Researcher: The target is a ketosteroid isomerase-like protein from Pseudoteredinibacter.

Target sequence: MSAHDKEAIELVYKTLVKSLLKKDFTKARALYVEQGAYVKPDGELTQNDDELHSELERFSTIIANMNLLKRSIHIVDDTALVVVAWHWADDPSDTPEPQRAIDVLRKSACGEWQFIIDNPMGL

Starting binder: MSEEELESLLDEEERELYREFMRKAGGVFESLDLDEEERFEILADNFLVYMFKRGKIPNIYEVRKRARRILRAYQKARRR

Folding the sequences together gives this model.
Amino acid sequence: MSAHDKEAIELVYKTLVKSLLKKDFTKARALYVEQGAYVKPDGELTQNDDELHSELERFSTIIANMNLLKRSIHIVDDTALVVVAWHWADDPSDTPEPQRAIDVLRKSACGEWQFIIDNPMGL
Amino acid sequence: MSEEELESLLDEEERELYREFMRKAGGVFESLDLDEEERFEILADNFLVYMFKRGKIPNIYEVRKRARRILRAYQKARRR
Repeated sequence: MSAHDKEAIELVYKTLVKSLLKKDFTKARALYVEQGAYVKPDGELTQNDDELHSELERFSTIIANMNLLKRSIHIVDDTALVVVAWHWADDPSDTPEPQRAIDVLRKSACGEWQFIIDNPMGL
Repeated sequence: MSEEELESLLDEEERELYREFMRKAGGVFESLDLDEEERFEILADNFLVYMFKRGKIPNIYEVRKRARRILRAYQKARRR
């Protein structure tokens, strides 16, 4: 397992967050493989680029209200399972129960990490 | 080392970022068994959002640089 791969994945996440904050959906979409999918609120995967784009637009409206608590990166060869613990920044509880994203990324032949499945609600 | 000593190592913006992070996530941050790299990346992630909410468009490299300085100050405060 390479520390370089973990750092590269960390940069993918920061690039996604920045792109969503700027509503730069072309750049956000480029972080997903061609057949990349997003787990929708109803638990179903997006079926095409239009649906993925719609989910990225929705993601952009909520991203600033998410406080990141921990990212656990587990790499086997060119596949990464990433678990992200987070909570709503405006949660009134002193000890809010964390939500968990569960994501799958793939390292391309040219060494770039991209999302295959993005699953922010851990469904 | 005291909170006062930690903040003396930071510039004004870094103090604001540190204070916001510790208010929102400090208890979890201190309780988790995180290594140095994990702590650094989590700080950088949240600072990116905080700076954007303050009307800035931060460079990811610069956010990571600030997160590293804040983490080093945090670690110095804990060694004493």

Every structure and binding outcome here is a computed prediction, with nothing measured.

The first design makes the replacement N46H in the binder's third helix, where N46 hydrogen-bonds to the backbone of target L68. What happens?

Modeller: It is predicted to impair binding severely, and no reliable bound arrangement emerges. Histidine can form hydrogen bonds, but its larger ring probably cannot meet that backbone as the small amide does. The starting binder remains the template, the best design so far.

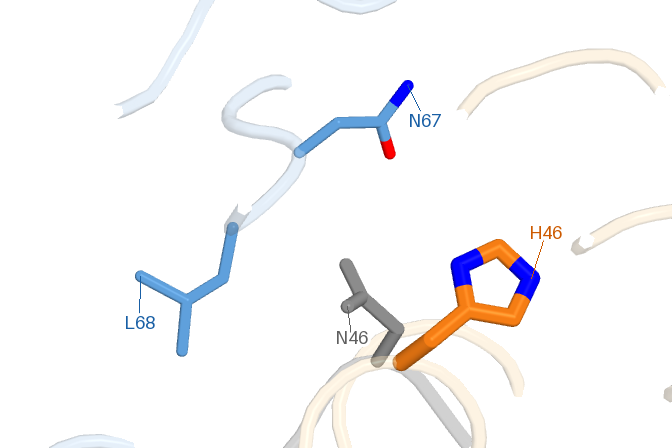
N46H overlaid on the template's pose near target N67 and L68, with the old side chain gray, the new one orange and target residues blue. Throughout, dashed lines are the polar contacts of just the one model drawn; the discussion ignores those that don't recur across predictions.

Researcher: Next come E41N, L48M, V49F and R64K. Binder E41 lies against target E10 and pairs with K14, L48 rests on K14, V17 and K18, and V49 meets A64. Binder R64 pairs with target E7 and touches L11 and K14.

Modeller: Together they are predicted to impair binding greatly, leaving the binder's placement uncertain. Phenylalanine may crowd the valine's space, but no replacement can be singled out.

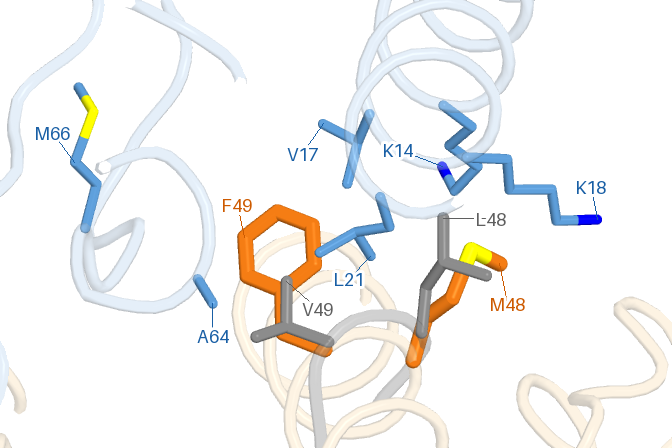
L48M and V49F near target K14, V17, K18, L21, A64 and M66.

Researcher: What about R64E alone, reversing the fourth-helix charge that forms a salt bridge with target E7?

Modeller: That is predicted to impair binding, and the complex is poorly defined. Glutamate cannot pair with E7, which may matter in this template, although the positive target K14 is also within reach.

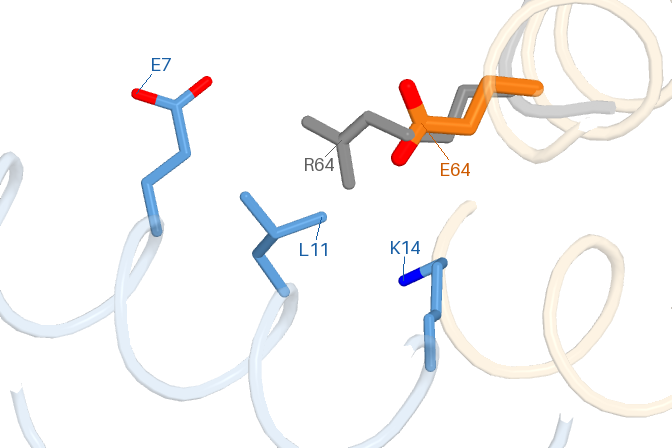
R64E beside target E7, L11 and K14.

Researcher: Binder L32 sits in a loop and only grazes target L69 and K70. How does L32Q fare?

Modeller: The replacement is predicted to impair binding sharply, with no dependable docking. Such faint original contacts do not explain so large an effect.

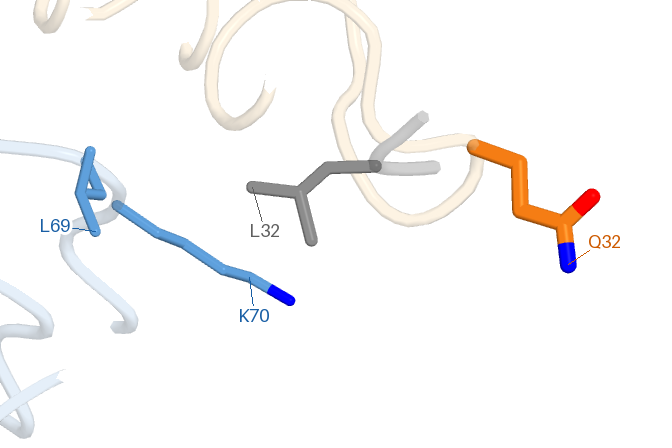
L32Q overlaid on the template's pose near target L69 and K70.

Researcher: I42, in the binder's third helix, rests against those same target residues, L69 and K70. What does I42Y do?

Modeller: This design is predicted to impair binding badly and finds no convincing position. Tyrosine is probably too bulky for the space between the helix and the target's strand.

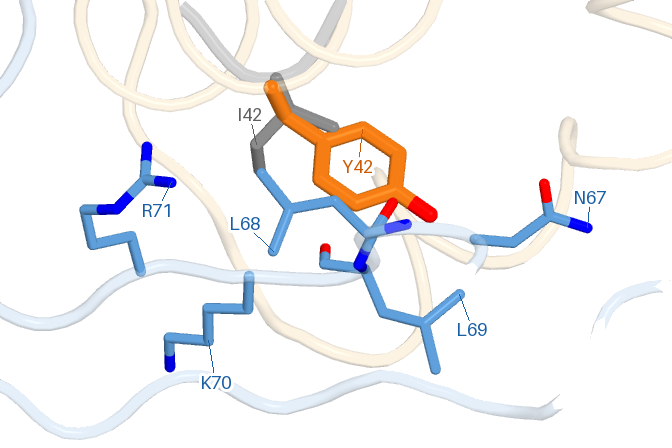
I42Y overlaid on the template's pose along target N67 to R71.

Researcher: Binder I57, in the loop after the third helix, leans on target K22. What about I57D?

Modeller: It is predicted to improve binding greatly. D57 keeps touching K22 and forms salt bridges with both K18 and K22, while binder R64 loses its packing against target K14. Isoleucine offers these lysines only a nonpolar surface, so complementing their positive charges is the likely benefit. This design becomes the template.

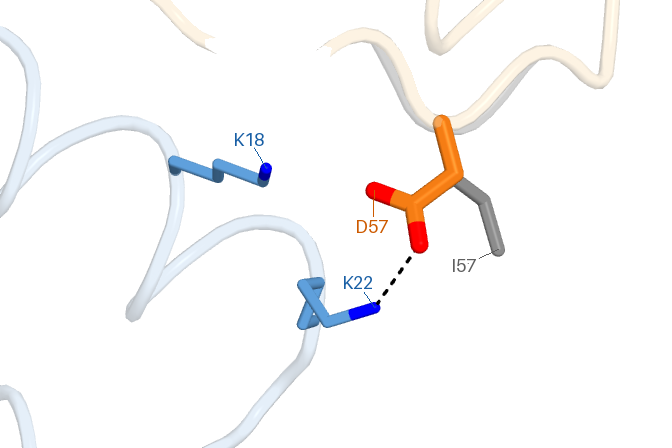
I57D beside target K18 and K22.

Researcher: The next design combines L34A and Y50F. Binder L34 lies on target K70 from a loop, and Y50 just brushes N67 from the third helix.

Modeller: The pair is predicted to impair binding heavily, and the binder has no clear placement. Alanine removes nonpolar surface that could cover the lysine's stem, and phenylalanine removes a hydroxyl. Either could contribute.

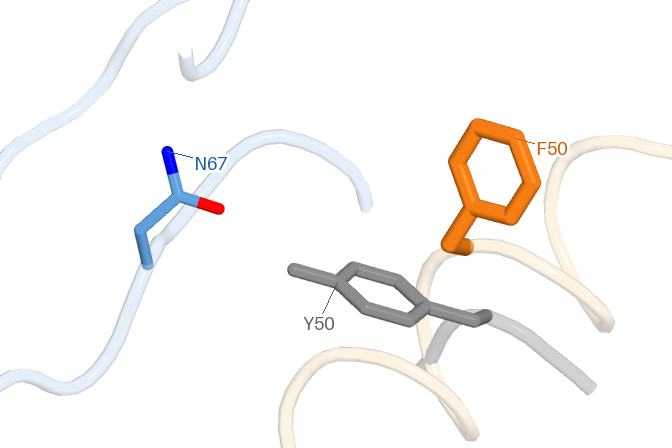
Y50F beside target N67.

Researcher: And N46M with F52Q? Binder N46 both touches target L68 and bonds to its backbone, while F52 covers L21 and K22.

Modeller: They are predicted to impair binding severely, with no trustworthy complex. Methionine cannot reproduce the amide's hydrogen bond, and glutamine is a polar partner for a leucine, so both are plausible causes.

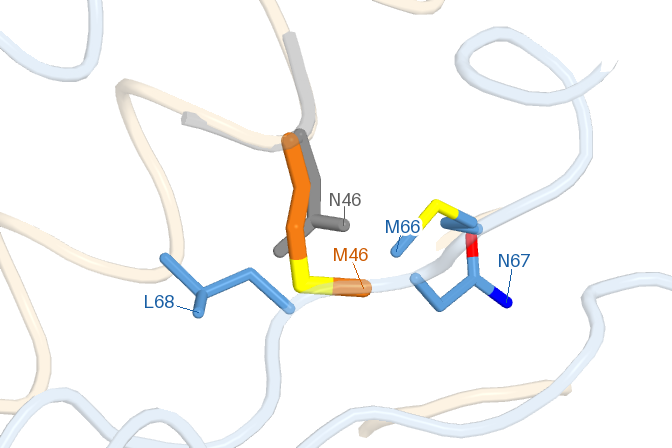
N46M overlaid on the template's pose near target M66, N67 and L68.

Researcher: Now take L34I, Y50A, D57G and R64M. On the target, L34 meets K70, Y50 skims N67, D57 pairs with K18 and K22, and R64 pairs with E7 and touches L11.

Modeller: This set is predicted to impair binding greatly, and its docking is unresolved. Glycine and methionine cannot make those salt bridges. Losing the aspartate is a reasonable suspect, though it is not tested separately here.

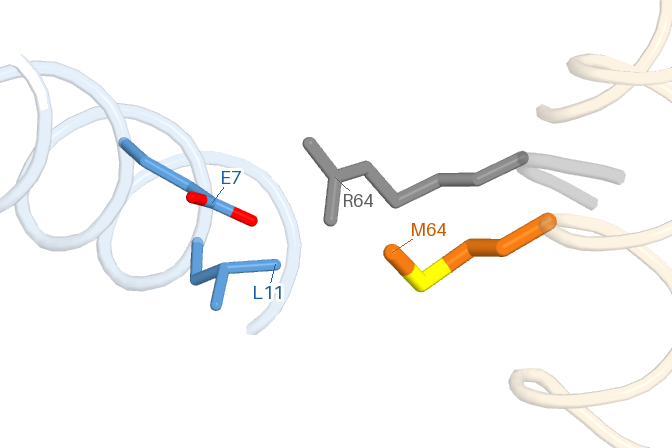
R64M overlaid on the template's pose near target E7 and L11.

Researcher: What about I42L, D45E, N46Y and P58I? Binder I42 contacts target L69 and K70, and N46 bonds to L68. D45 bridges K14 and R71, touches L68 and lies near E10. The backbone of P58 hydrogen-bonds to K18.

Modeller: The combination is predicted to impair binding drastically, with no credible fit. Even isoleucine to leucine or aspartate to glutamate alters branching or reach, and tyrosine removes the N46 amide. Their effects cannot be separated.

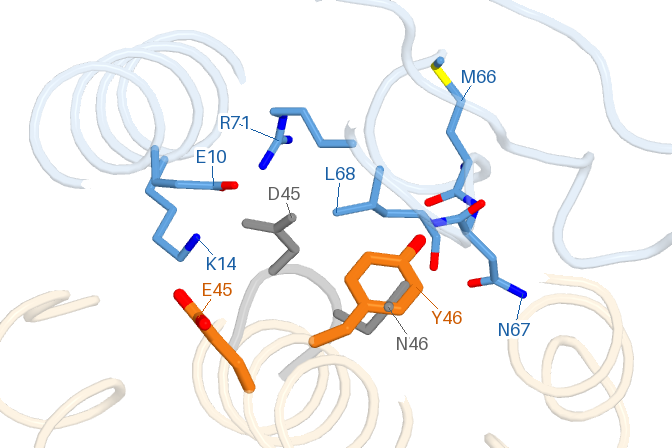
N46Y and D45E overlaid on the template's pose near target E10, K14, L68 and R71.

Researcher: How does N46I do alone, replacing the asparagine that bonds to the backbone of target L68?

Modeller: It too is predicted to impair binding severely, without a settled placement. Isoleucine's side chain cannot hydrogen-bond. Taken with histidine, this suggests the site needs both asparagine's polarity and its compact shape.

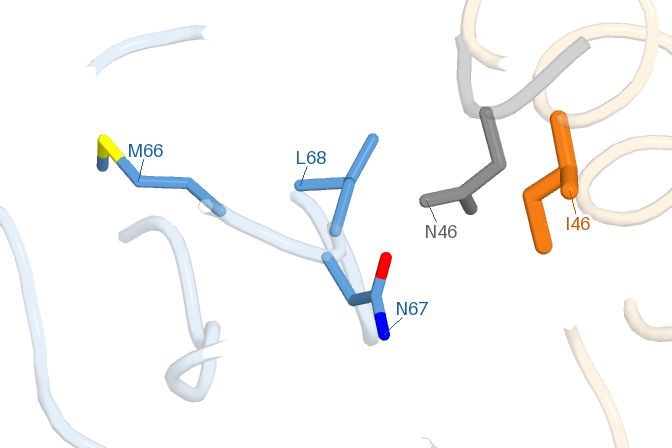
N46I overlaid on the template's pose near target M66, N67 and L68.

Researcher: Next are E41V and I60V. Binder E41 pairs with target K14 while lying against the like-charged E10. I60, in the fourth helix, presses on K14 and T15.

Modeller: These are predicted to impair binding strongly, and the bound arrangement is uncertain. V41 offers K14 no polar partner, and V60 has less surface to pack with. Either loss might be responsible.

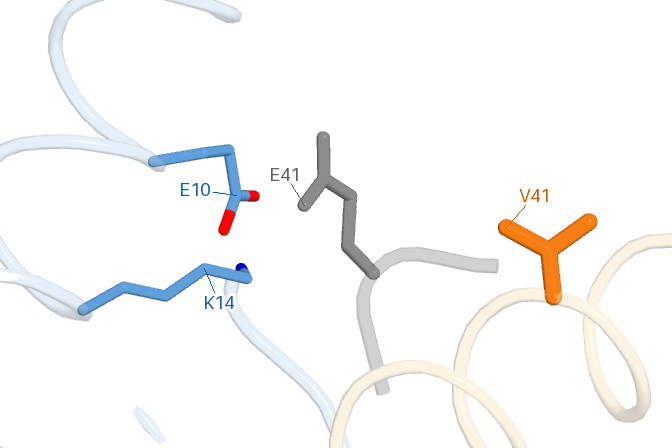
E41V overlaid on the template's pose near target E10 and K14.

Researcher: Another design has A25S, L34M, A44L and L48I. Binder A25 grazes target L69 and H87, and A44 grazes K14. L34 rests on K70, and L48 on K14, V17 and K18.

Modeller: It is predicted to impair binding. The binder shifts, leaving S25, M34 and I48 only brushing target P92, L69 and K14 respectively, and L44 without a lasting contact. Binder F29, I42 and V49 gain contacts with target N67, L68 and V17, but V28 leaves L69 and E41 leaves E10 and K14. The new packing apparently fails to make up for the old.

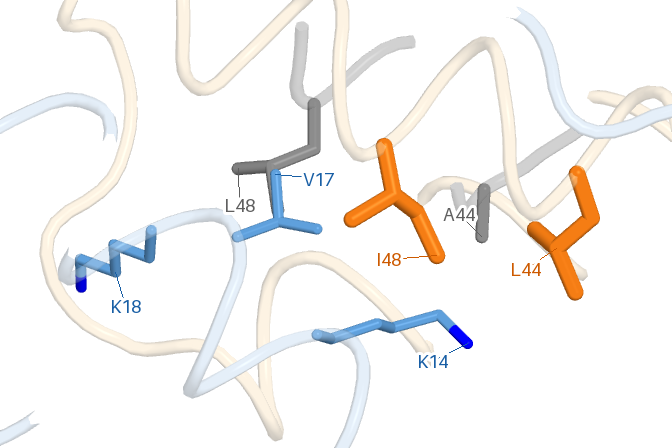
L48I and A44L near target K14, V17 and K18.

Researcher: What if L32Q comes with I42V? Binder L32 lightly brushes target L69 and K70, and I42 sits against both.

Modeller: Together they are predicted to improve binding. V42 now nestles against L68 and L69, while Q32 has no persistent target contact. The smaller valine may fit this strand better, consistent with the tyrosine result. However, I42V is never tested alone, and the template has gained D57 since L32Q was first tried, so credit is uncertain. Both replacements enter the template.

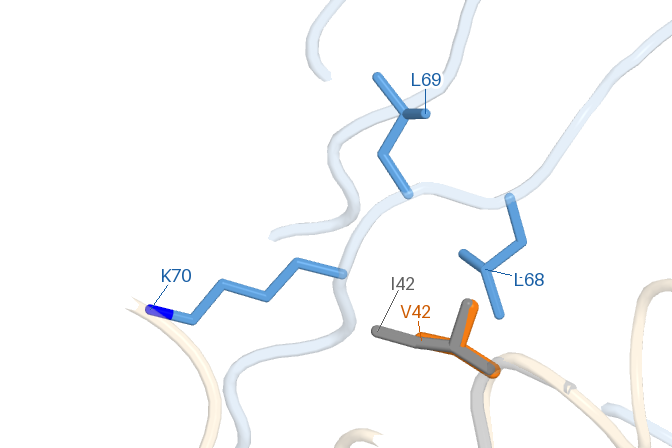
I42V beside target L68, L69 and K70.

Researcher: In this template, binder Y50 hydrogen-bonds to target N67. What does Y50F do by itself?

Modeller: Removing the hydroxyl is predicted to impair binding greatly. F50 keeps no consistent target contact. Binder K24 switches its backbone hydrogen bond from target H87 to N67, and E38 gains a salt bridge with K70, but N46 loses its packing on L68 and R64 its bridge to E7. The hydroxyl may help hold the binder in register.

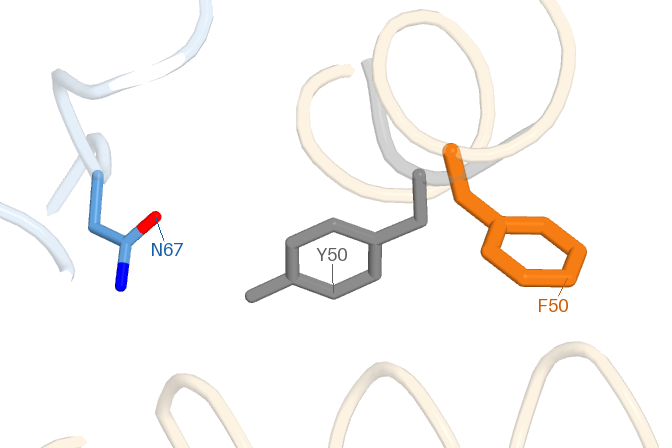
Y50F beside target N67.

Researcher: And F52M, where the binder's phenylalanine covers target L21 and K22?

Modeller: That is predicted to leave binding essentially unchanged. M52 keeps both contacts and also reaches K18, suggesting that a flexible nonpolar chain serves about as well as a ring. The template keeps F52.

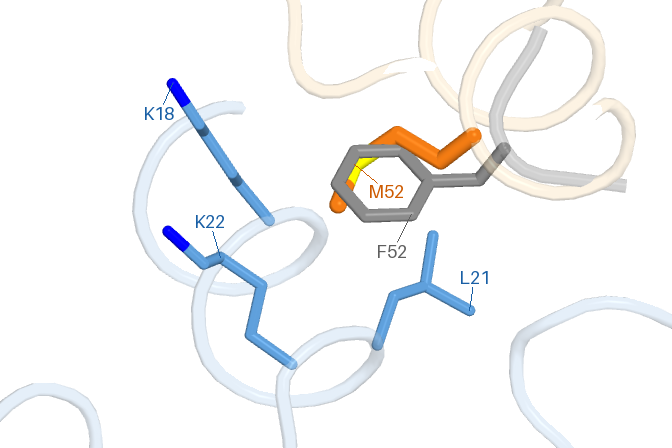
F52M near target K18, L21 and K22.

Researcher: Now consider V28A, E41N, N59D and R64E. Binder V28, in the second helix, touches target L69, and N59 skims K18 from a loop. E41 pairs with K14 beside E10. R64 pairs with E7 and touches L11, but is close to the like-charged K14.

Modeller: The group is predicted to improve binding and becomes the template. A28 still touches L69, and D59 still skims K18. N41 lies against E10 and hydrogen-bonds to K14, while E64 rests on K14 and forms a salt bridge with it. Binder Q32 gains a hydrogen bond to the backbone of target L69, and I60 reaches L11.

Plausibly, N41 relieves repulsion from E10 while E64 takes over the pairing with K14. That could explain why R64E alone, with E41 still present, is predicted to impair binding, but no replacement here earns individual credit.

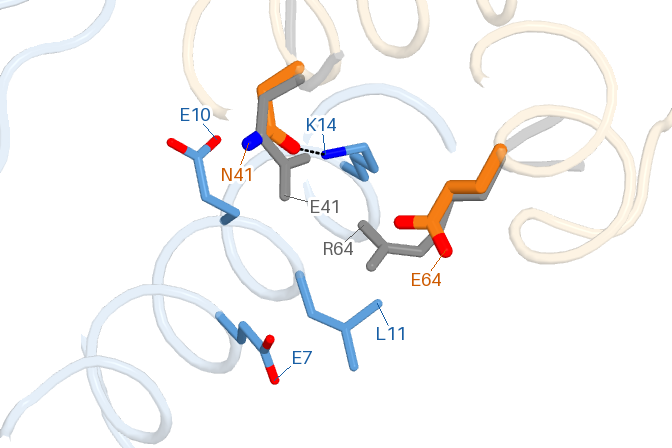
E41N and R64E near target E7, E10, L11 and K14.

Researcher: Which design is best overall?

Modeller: The last one, carrying V28A, L32Q, E41N, I42V, I57D, N59D and R64E. It is predicted to improve binding greatly over the start, with a confidently modelled interface.

Final binder: MSEEELESLLDEEERELYREFMRKAGGAFESQDLDEEERFNVLADNFLVYMFKRGKDPDIYEVEKRARRILRAYQKARRR

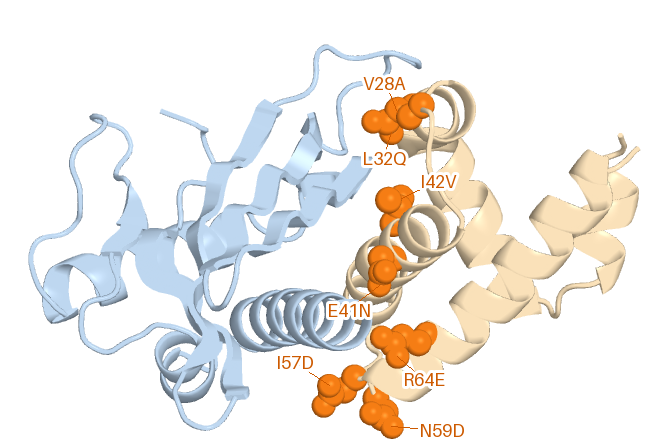
The final complex, with the target pale blue, the binder pale orange and side chains that differ from the start as orange spheres.

Researcher: What does this target want from a binder?

Modeller: The predictions favor acidic partners for its positive residues: binder D57 near target K18 and K22, and D45 between K14 and R71. E64 with neutral N41 also suits K14, though the support comes only from a combined design.

Along the target's strand, they favor N46 bonding to the L68 backbone, a small nonpolar residue such as V42 against L68 and L69, and L34 on K70. The Y50 hydroxyl appears worth keeping, although its bond to N67 is not among the final contacts. Along the target's helix, the favored design keeps nonpolar L48 and I60 around K14, and phenylalanine at 52 over L21 and K22, where methionine does about as well.

They argue against replacing N46, putting a bulky ring at 42, or assuming that a replacement at 32 or 64 behaves the same in every template.